The chemical problem posed by this site, on a TIGR00270 family protein from the TACK group, is how to cover scattered hydrophobic side chains while satisfying the charges and backbone groups between them. Greasy patches want to be buried, but a polar group buried without a partner pays for the water it loses. All structures and binding effects here are computed, not measured.

Target sequence: MNCEICGKKIEGQGKKILIDGSILHVCTYCAALGDKEVRNSVVKYENRGLKFVPTRKTFEKNEDEMDIVQDFATLIRQAREKMGLSQDALARKINEKVSVIKLIETGRLKPNILLAKKIERALKINLFTRIEEY

Starting minibinder: SSRRRRHVRRIMRAIFRLAVAIRDKDSSDDEIERLMIEILEMYLQYGFSRSIRRKIKRVLRRARNRVSDFADDALYYVDRAQ

Structure prediction before any mutation:
């Protein structure tokens, strides 16, 4: 039988590990990837008395916080099509993978600020709005 | 269920392949980014627990050594795509 993670043939018995509620049969090397909850983790309250030490300089949050518009996927797709660009062409224009463009246009991946700005420049659109009532 | 088990197997295989690619000096940055996208697609599509999210974040943090900006973006999406 073969390791369900790495695909290598298992020599001997292998190991069974629990991950996300599922049991996988793996080689000894991949067994380290498993959750140890197979042995029925005894749910103990965790001692969370650790102090949090903020080490970064104070970062003044903008009081007018901006966020990506809710309909970014539709807006990006429509603007790209209006410019006659394929997803591959847009990806090249902003130096991104086409798969990232596909995820964004299906709404499955919200662009971060840096990527949204690249898209804004490439498509000449606005992707940011104030955080406010809908 | 057998569907959930298949999804766990698929994402664990993708995590493993990414971990190997990060350590492989012959792997390109493009290949590493492609593997990261594959993981993100499955994570968003299938809806995994904190255990899988934690494993994803661990491998993405290791990816910073090769593709730091993309890894930071991916970590951001893992935290916000819930």
């Amino acid at each position: 039988m073969n390791c369900e993670i790495c695909g290598k043939k298992i020599e001997g018995q292998g190991k069974k590990i629990l991950i996300d509620g599922s049991i996988l049969h793996v080689c000894t090397y991949c067994a380290a990837l498993g959750d140890k909850e197979v042995r029925n983790s005894v749910v103990k309250y965790e001692n969370r008395g650790l102090k949090f030490v903020p080490t970064r300089k104070t970062f003044e949050k903008n009081e007018d916080e901006m966020d990506i518009v809710q309909d970014f996927a539709t807006l990006i797709r429509q603007a790209r099509e209006k410019m006659g660009l394929s997803q591959d062409a847009l990806a090249r224009k902003i130096n991104e993978k086409v798969s990232v463009i596909k995820l964004i246009e299906t709404g499955r991946l919200k662009p971060n600020i840096l990527l949204a700005k690249k898209i804004e420049r490439a498509l000449k659109i606005n992707l940011f709005t104030r955080i406010e009532e809908y | 269920s057998s569907r959930r088990r298949r999804h766990v197997r698929r994402i664990m295989r993708a995590i493993f392949r990414l971990a190997v690619a990060i350590r492989d000096k012959d792997s390109s940055d493009d290949e590493i980014e492609r593997l990261m996208i594959e993981i993100l697609e499955m994570y968003l599509q299938y809806g995994f627990s904190r255990s899988i999210r934690r494993k994803i974040k661990r491998v993405l943090r290791r990816a910073r050594n090769r593709v730091s900006d993309f890894a930071d973006d991916a970590l951001y999406y893992v935290d916000r795509a819930q």

The binder's first helix lays Val8, Met12 and Phe16 across a patch that includes the target's Ile5, Ile19 and Leu33. Binder Arg4 and Ser49 hold the target's Asp20, while Leu44 and Tyr77, from helices 2 and 4, reach a target loop around Leu109. Each variant is made from, and compared with, the best design so far, the template.

I37V/Q45D swaps two helix 2 residues with no steady target contact. With both in place, the binder is predicted to match the template, which stays. The pose shifts and Val37 meets the target's Arg108, but Asp45 finds no partner and binder Arg4 lets go of the target's Asp20, so gain and loss may cancel.

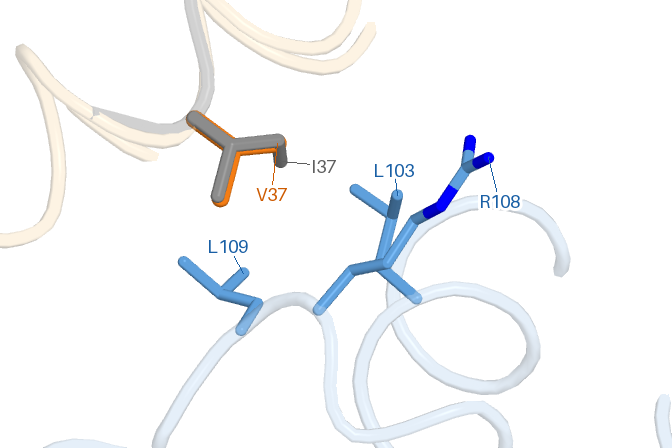
I37V near target Leu103, Arg108 and Leu109, with the old binder laid onto the new pose; the old side chain is gray, the new one orange and target residues blue. The close-ups each come from a single predicted structure, whose polar contacts are dashed; the description keeps to bonds found in a majority of the models.

Y76Q replaces a helix 4 ring that has no lasting hold on the target. This variant is expected to bind as strongly as the template. Although the pose moves, the glutamine is equally unengaged, which would explain the indifference.

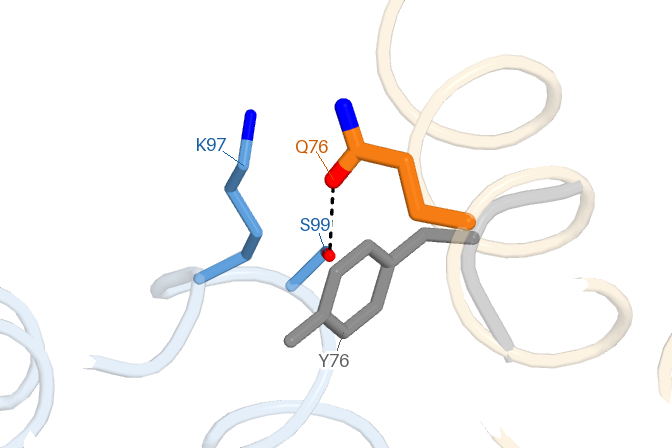
Y76Q near target Lys97 and Ser99, with the old binder laid onto the new pose.

I37N/D73Q alters the free Ile37 and helix 4's Asp73, which grazes the target's Asn112. The predicted outcome is no real change in binding. In a shifted pose, Asn37 brushes the target's Arg108 and Leu109, Gln73 rests on its Leu103, and binder Tyr77 reaches its Leu115. These additions apparently count for little.

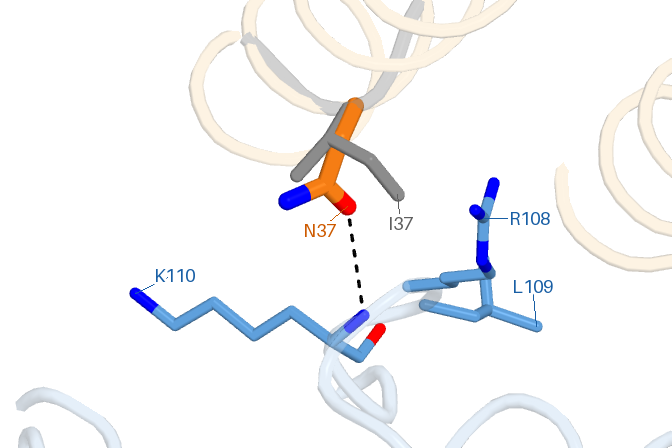
I37N near target Arg108, Leu109 and Lys110, with the old binder laid onto the new pose.

R4H/F16Y changes helix 1, where Arg4 makes a salt bridge and a backbone hydrogen bond with the target's Asp20, and Phe16 covers its Ile5, Cys6, Tyr29 and Cys30. This binder is predicted to outperform the template and replaces it. His4 hydrogen-bonds to both side chain and backbone of Asp20, and Tyr16 keeps the old ring's neighbors. The pose also shifts: binder Phe70 lands on the target's Leu103, and binder Asp73 engages its Lys97 and Ser99. That better seating of helix 4 may explain the gain, though neither swap can be credited alone.

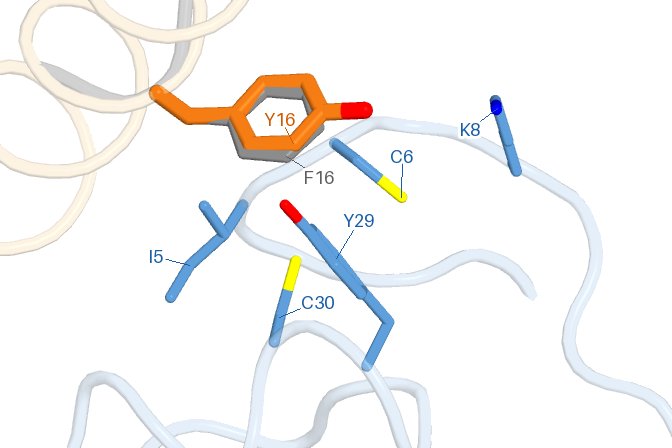
F16Y among target Ile5, Cys6, Tyr29 and Cys30, with the old binder laid onto the new pose.

R80E reverses a charge in the binder's tail, where Arg80 bonds to the target's Asn95 backbone and pairs with its Glu96, but sits near its Lys118. The variant is predicted to bind as strongly and is not kept. Glu80 makes no steady contact; perhaps the lost attraction and the relieved repulsion balance.

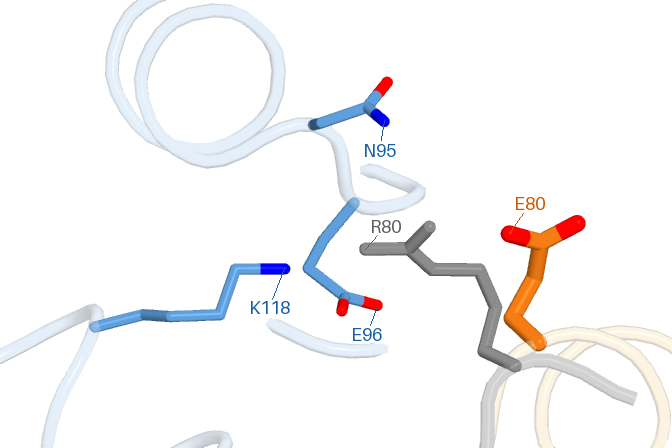
R80E near target Asn95, Glu96 and Lys118.

R13F/Y76L replaces Arg13, which bonds to the target's Glu4 backbone and lies on its Ile5, and Tyr76, now resting on its Lys97. The predicted outcome is a loss of binding. The complex has no reliable pose, so there are no new contacts to read. Phenylalanine cannot supply the arginine's hydrogen bond, but either swap could be responsible.

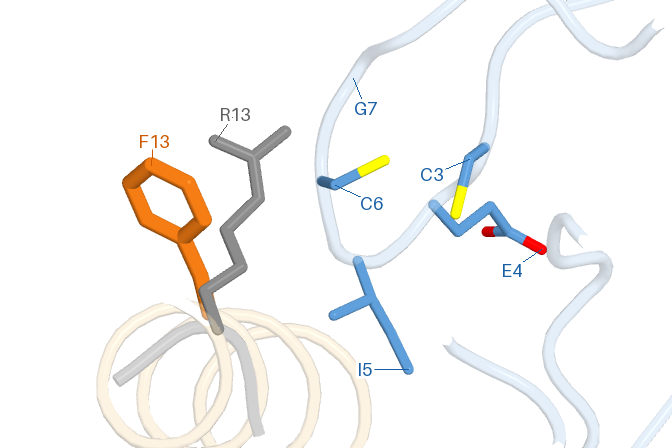
R13F near target Glu4, Ile5 and Cys6.

E33F/I37P alters two helix 2 residues at the target's Arg108, which Glu33 skims and Ile37 leans on. With these in place, the binder is expected to underperform the template. Again its placement is uncertain. Proline lacks the amide hydrogen a helix needs and may distort this one, although the phenylalanine is not cleared.

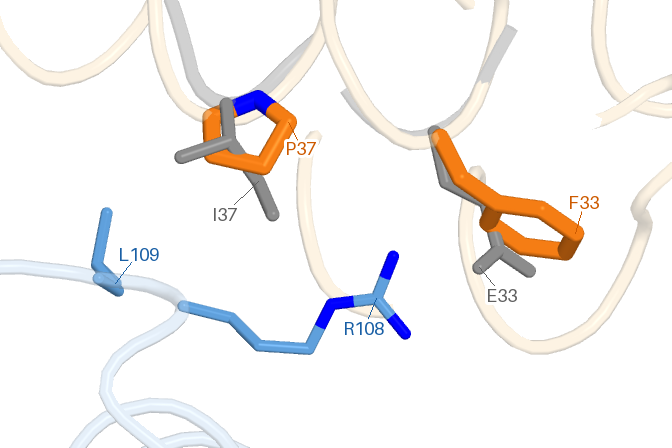
E33F/I37P near target Arg108 and Leu109, with the variant laid onto the earlier design's pose.

E41Q removes a charge from helix 2, where Glu41 only brushes the target's Arg108, Leu109 and Lys110. The variant is predicted to bind more strongly and becomes the template. Gln41 hydrogen-bonds to the backbone of that Lys110. The likely reason is that an amide can donate to a backbone carbonyl, as a carboxylate cannot, and is cheaper to take out of water.

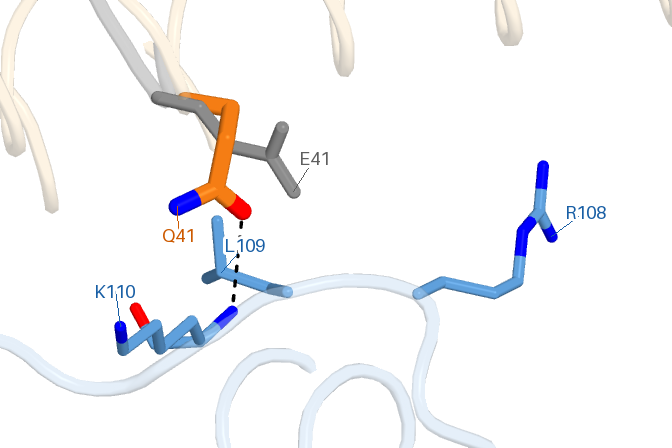
E41Q beside target Arg108, Leu109 and Lys110.

R13Q/I52T changes Arg13, still on the target's Glu4 and Ile5, and helix 3's Ile52, which lies against its Asp20. The predicted outcome is a large gain in binding, and both swaps are carried forward. Gln13 keeps the arginine's contacts, while Thr52 gives Asp20 a hydrogen bond where there was only hydrocarbon. Binder Gln45 now bonds to the backbone of the target's Lys110 and Pro111, and Gln41 settles on its Leu109. The new bonds seem to outweigh lost salt bridges from binder Arg9 and Asp73, though the credit cannot be divided between the swaps.

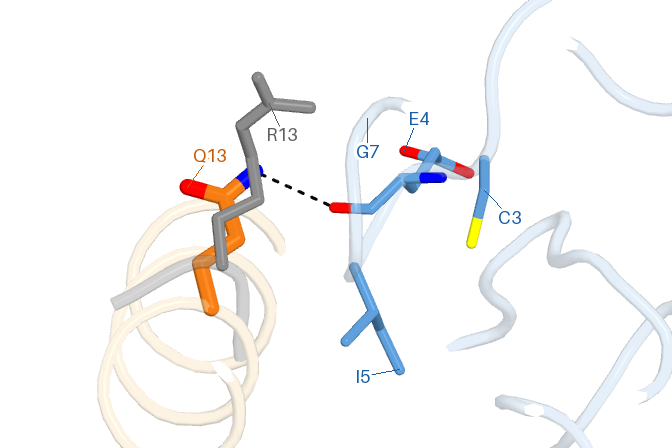
R13Q beside target Glu4 and Ile5.

L44M/Y76W alters Leu44, which sits on the target's Leu109 and Asn112 with a backbone bond to the latter, and Tyr76, which bonds to its Asn95 backbone and covers its Lys97. This binder is predicted to underperform the template. Met44 keeps the leucine's contacts, but Trp76 lies on the target's Asn95, Glu96 and Lys97 without a hydrogen bond. Binder Tyr77 also loses its bonds to Glu96 and Lys97, suggesting a loosened helix 4.

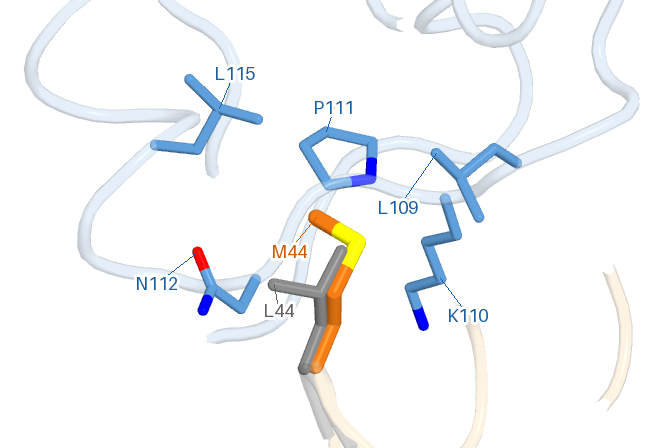
L44M near target Leu109, Pro111 and Asn112.

L44M/R80K combines the same swap at the target's Leu109 and Asn112 with one at Arg80, which in this template has no steady partner. The variant is expected to bind much less strongly. Met44 adds the target's Pro111, and Lys80 engages its Asn95 and Glu96, though close to the like charge of its Lys118. Both helix 4 tyrosines lose hydrogen bonds, however, which may matter more.

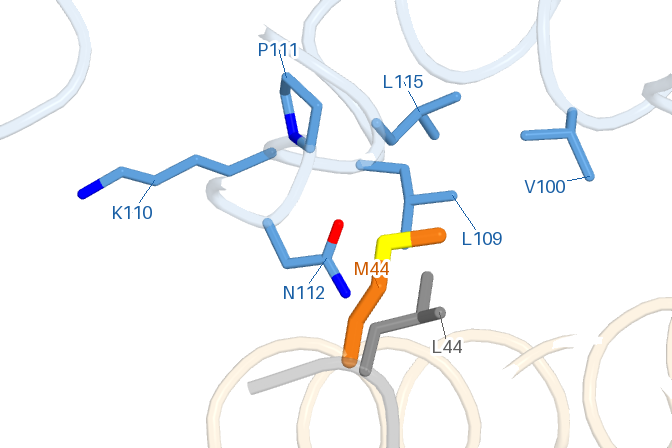
L44M among target Val100, Leu109, Pro111 and Asn112.

D26G/L44M changes a binder loop aspartate that is clear of the target, along with Leu44 at the target's Leu109 and Asn112. The computed outcome is a loss of binding. Gly26 touches nothing and Met44 preserves the local contacts. Once more binder Tyr76 and Tyr77 give up their bonds to the target's Asn95, Glu96 and Lys97, and new bonds from Tyr77 and Arg80 apparently fail to compensate.

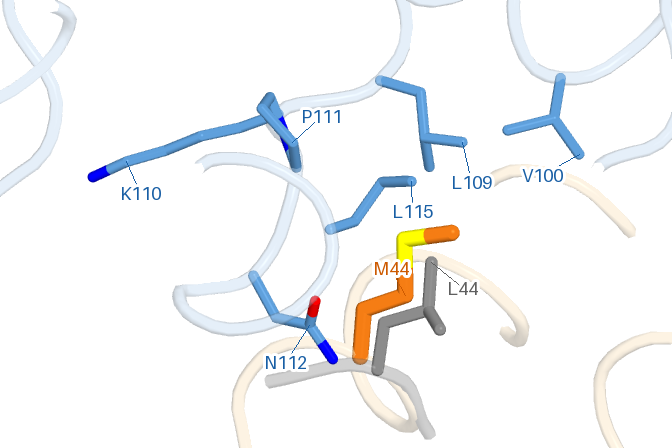
L44M near target Val100, Leu109 and Asn112.

S51R replaces a helix 3 serine that hydrogen-bonds to the target's Asp35. With it in place, the binder is predicted to match the template, which stays. Arg51 lies against Asp35 without forming a salt bridge, a reminder that neighboring opposite charges need not pair.

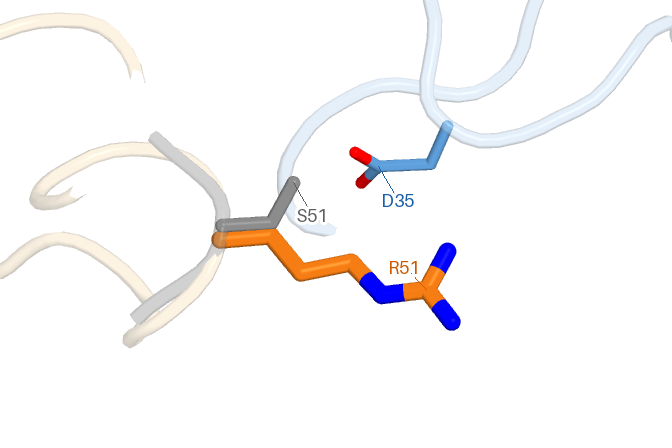
S51R beside target Asp35.

S51R/Y76W swaps that serine at the target's Asp35 together with the tyrosine at its Asn95 and Lys97. This variant is expected to bind as strongly and is not kept either. Both new side chains rest on the old partners without hydrogen bonds, and binder Arg9 regains its salt bridge to the target's Glu4. Tryptophan seems tolerable, which points to methionine as the trouble in L44M/Y76W.

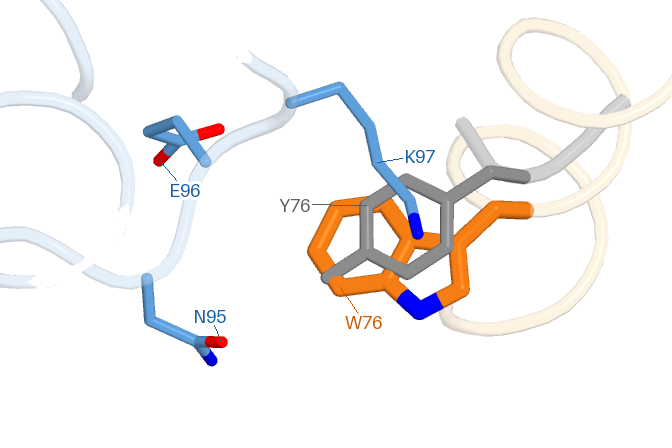
Y76W beside target Asn95, Glu96 and Lys97.

R34D/S68P changes residues in helices 2 and 4, neither in steady contact with the target. The predicted outcome is a large loss of binding. Asp34 does form a salt bridge with the target's Arg108, and binder Asp73 regains one with its Lys97, but binder Phe70 slips off its Ser99. Pro68, itself untouched by the target, may disturb helix 4, though the two swaps are not separated.

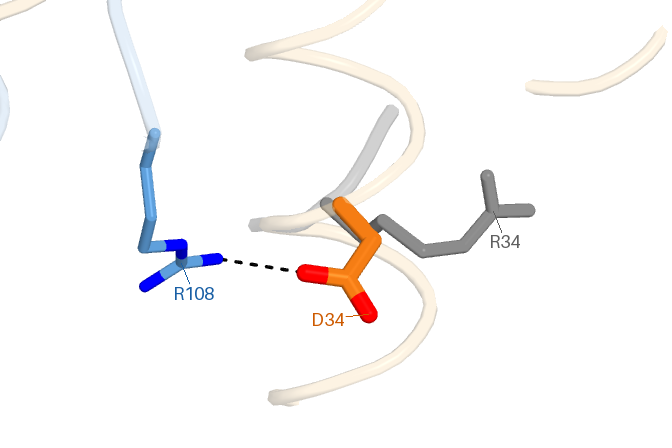
R34D near target Arg108.

L44M alone replaces the leucine on the target's Leu109 and Asn112. This binder is predicted to fall far below the template. Met44 retains only Leu109, while binder Tyr76 and Tyr77 lose bonds to the target's Asn95 and Glu96. Here the swap is sufficient to do the damage. Branched leucine may set a spacing that lets helix 4 seat, which the longer, more flexible methionine does not reproduce.

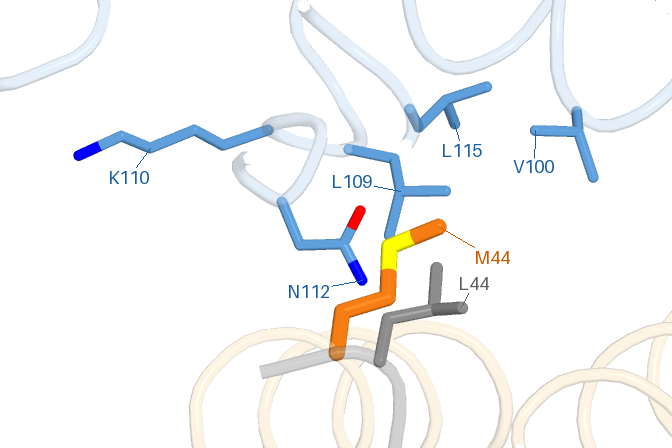
L44M near target Val100, Leu109, Lys110 and Asn112.

E38A/L44M trims an unengaged helix 2 glutamate and again replaces Leu44 at the target's Leu109 and Asn112. The variant is predicted to bind far less strongly. Ala38 makes no steady contact and Met44 holds both partners, yet the same tyrosine bonds disappear, consistent with methionine acting indirectly.

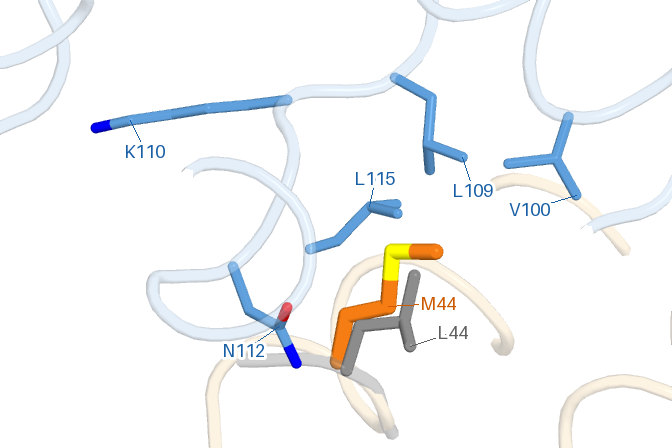
L44M among target Val100, Leu109, Asn112 and Leu115.

R80K alone changes the unpartnered tail arginine. The predicted outcome is no real change in binding, so the template stays. Lys80 only approaches the like charge of the target's Lys118. Its neutrality suggests that methionine also drove the loss in L44M/R80K.

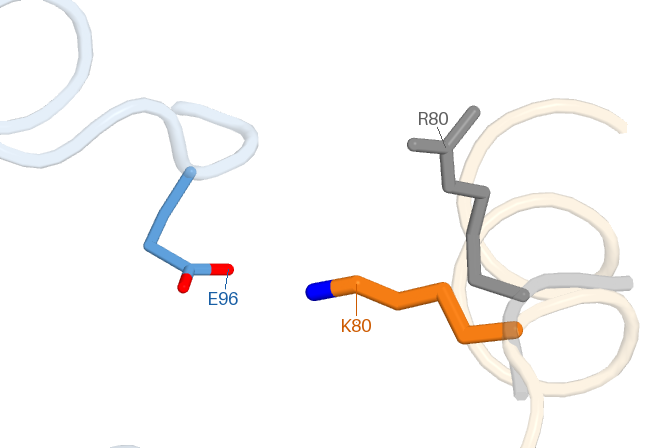
R80K near target Glu96.

The best design overall carries R4H/R13Q/F16Y/E41Q/I52T and is predicted, with a confidently modelled interface, to bind far better than the start.

Final sequence: SSRHRRHVRRIMQAIYRLAVAIRDKDSSDDEIERLMIEILQMYLQYGFSRSTRRKIKRVLRRARNRVSDFADDALYYVDRAQ

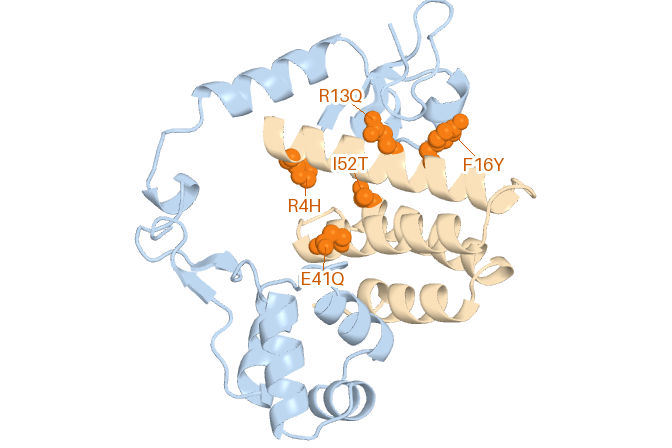
The final complex, with the target pale blue, the binder pale orange and side chains that differ from the start as orange spheres.

The predictions favor a binder that holds both regions of this site. In the first, binder Val8, Met12 and an aromatic ring at 16 cover the patch around the target's Ile5, Ile19 and Leu33. Hydrogen-bond donors line its edge: binder His4, Ser49 and Thr52 at the target's Asp20, and Gln13 at its Glu4 backbone. Binder Arg5 and Lys55 pair with the target's Glu4 and Asp35.

In the second region, the predictions favor neutral amides at binder positions 41 and 45 for the backbone of the target's Lys110 and Pro111, and leucine at 44 against its Leu109. Binder Phe70, Asp73, Tyr76 and Tyr77 then seat helix 4 along the target from Asn95 to Leu103. Binder positions 51 and 80 tolerate the swaps tried, and 76 accepts tryptophan. The models argue most clearly against methionine at 44, more tentatively against proline within the helices, and against counting on an added salt bridge to improve binding by itself.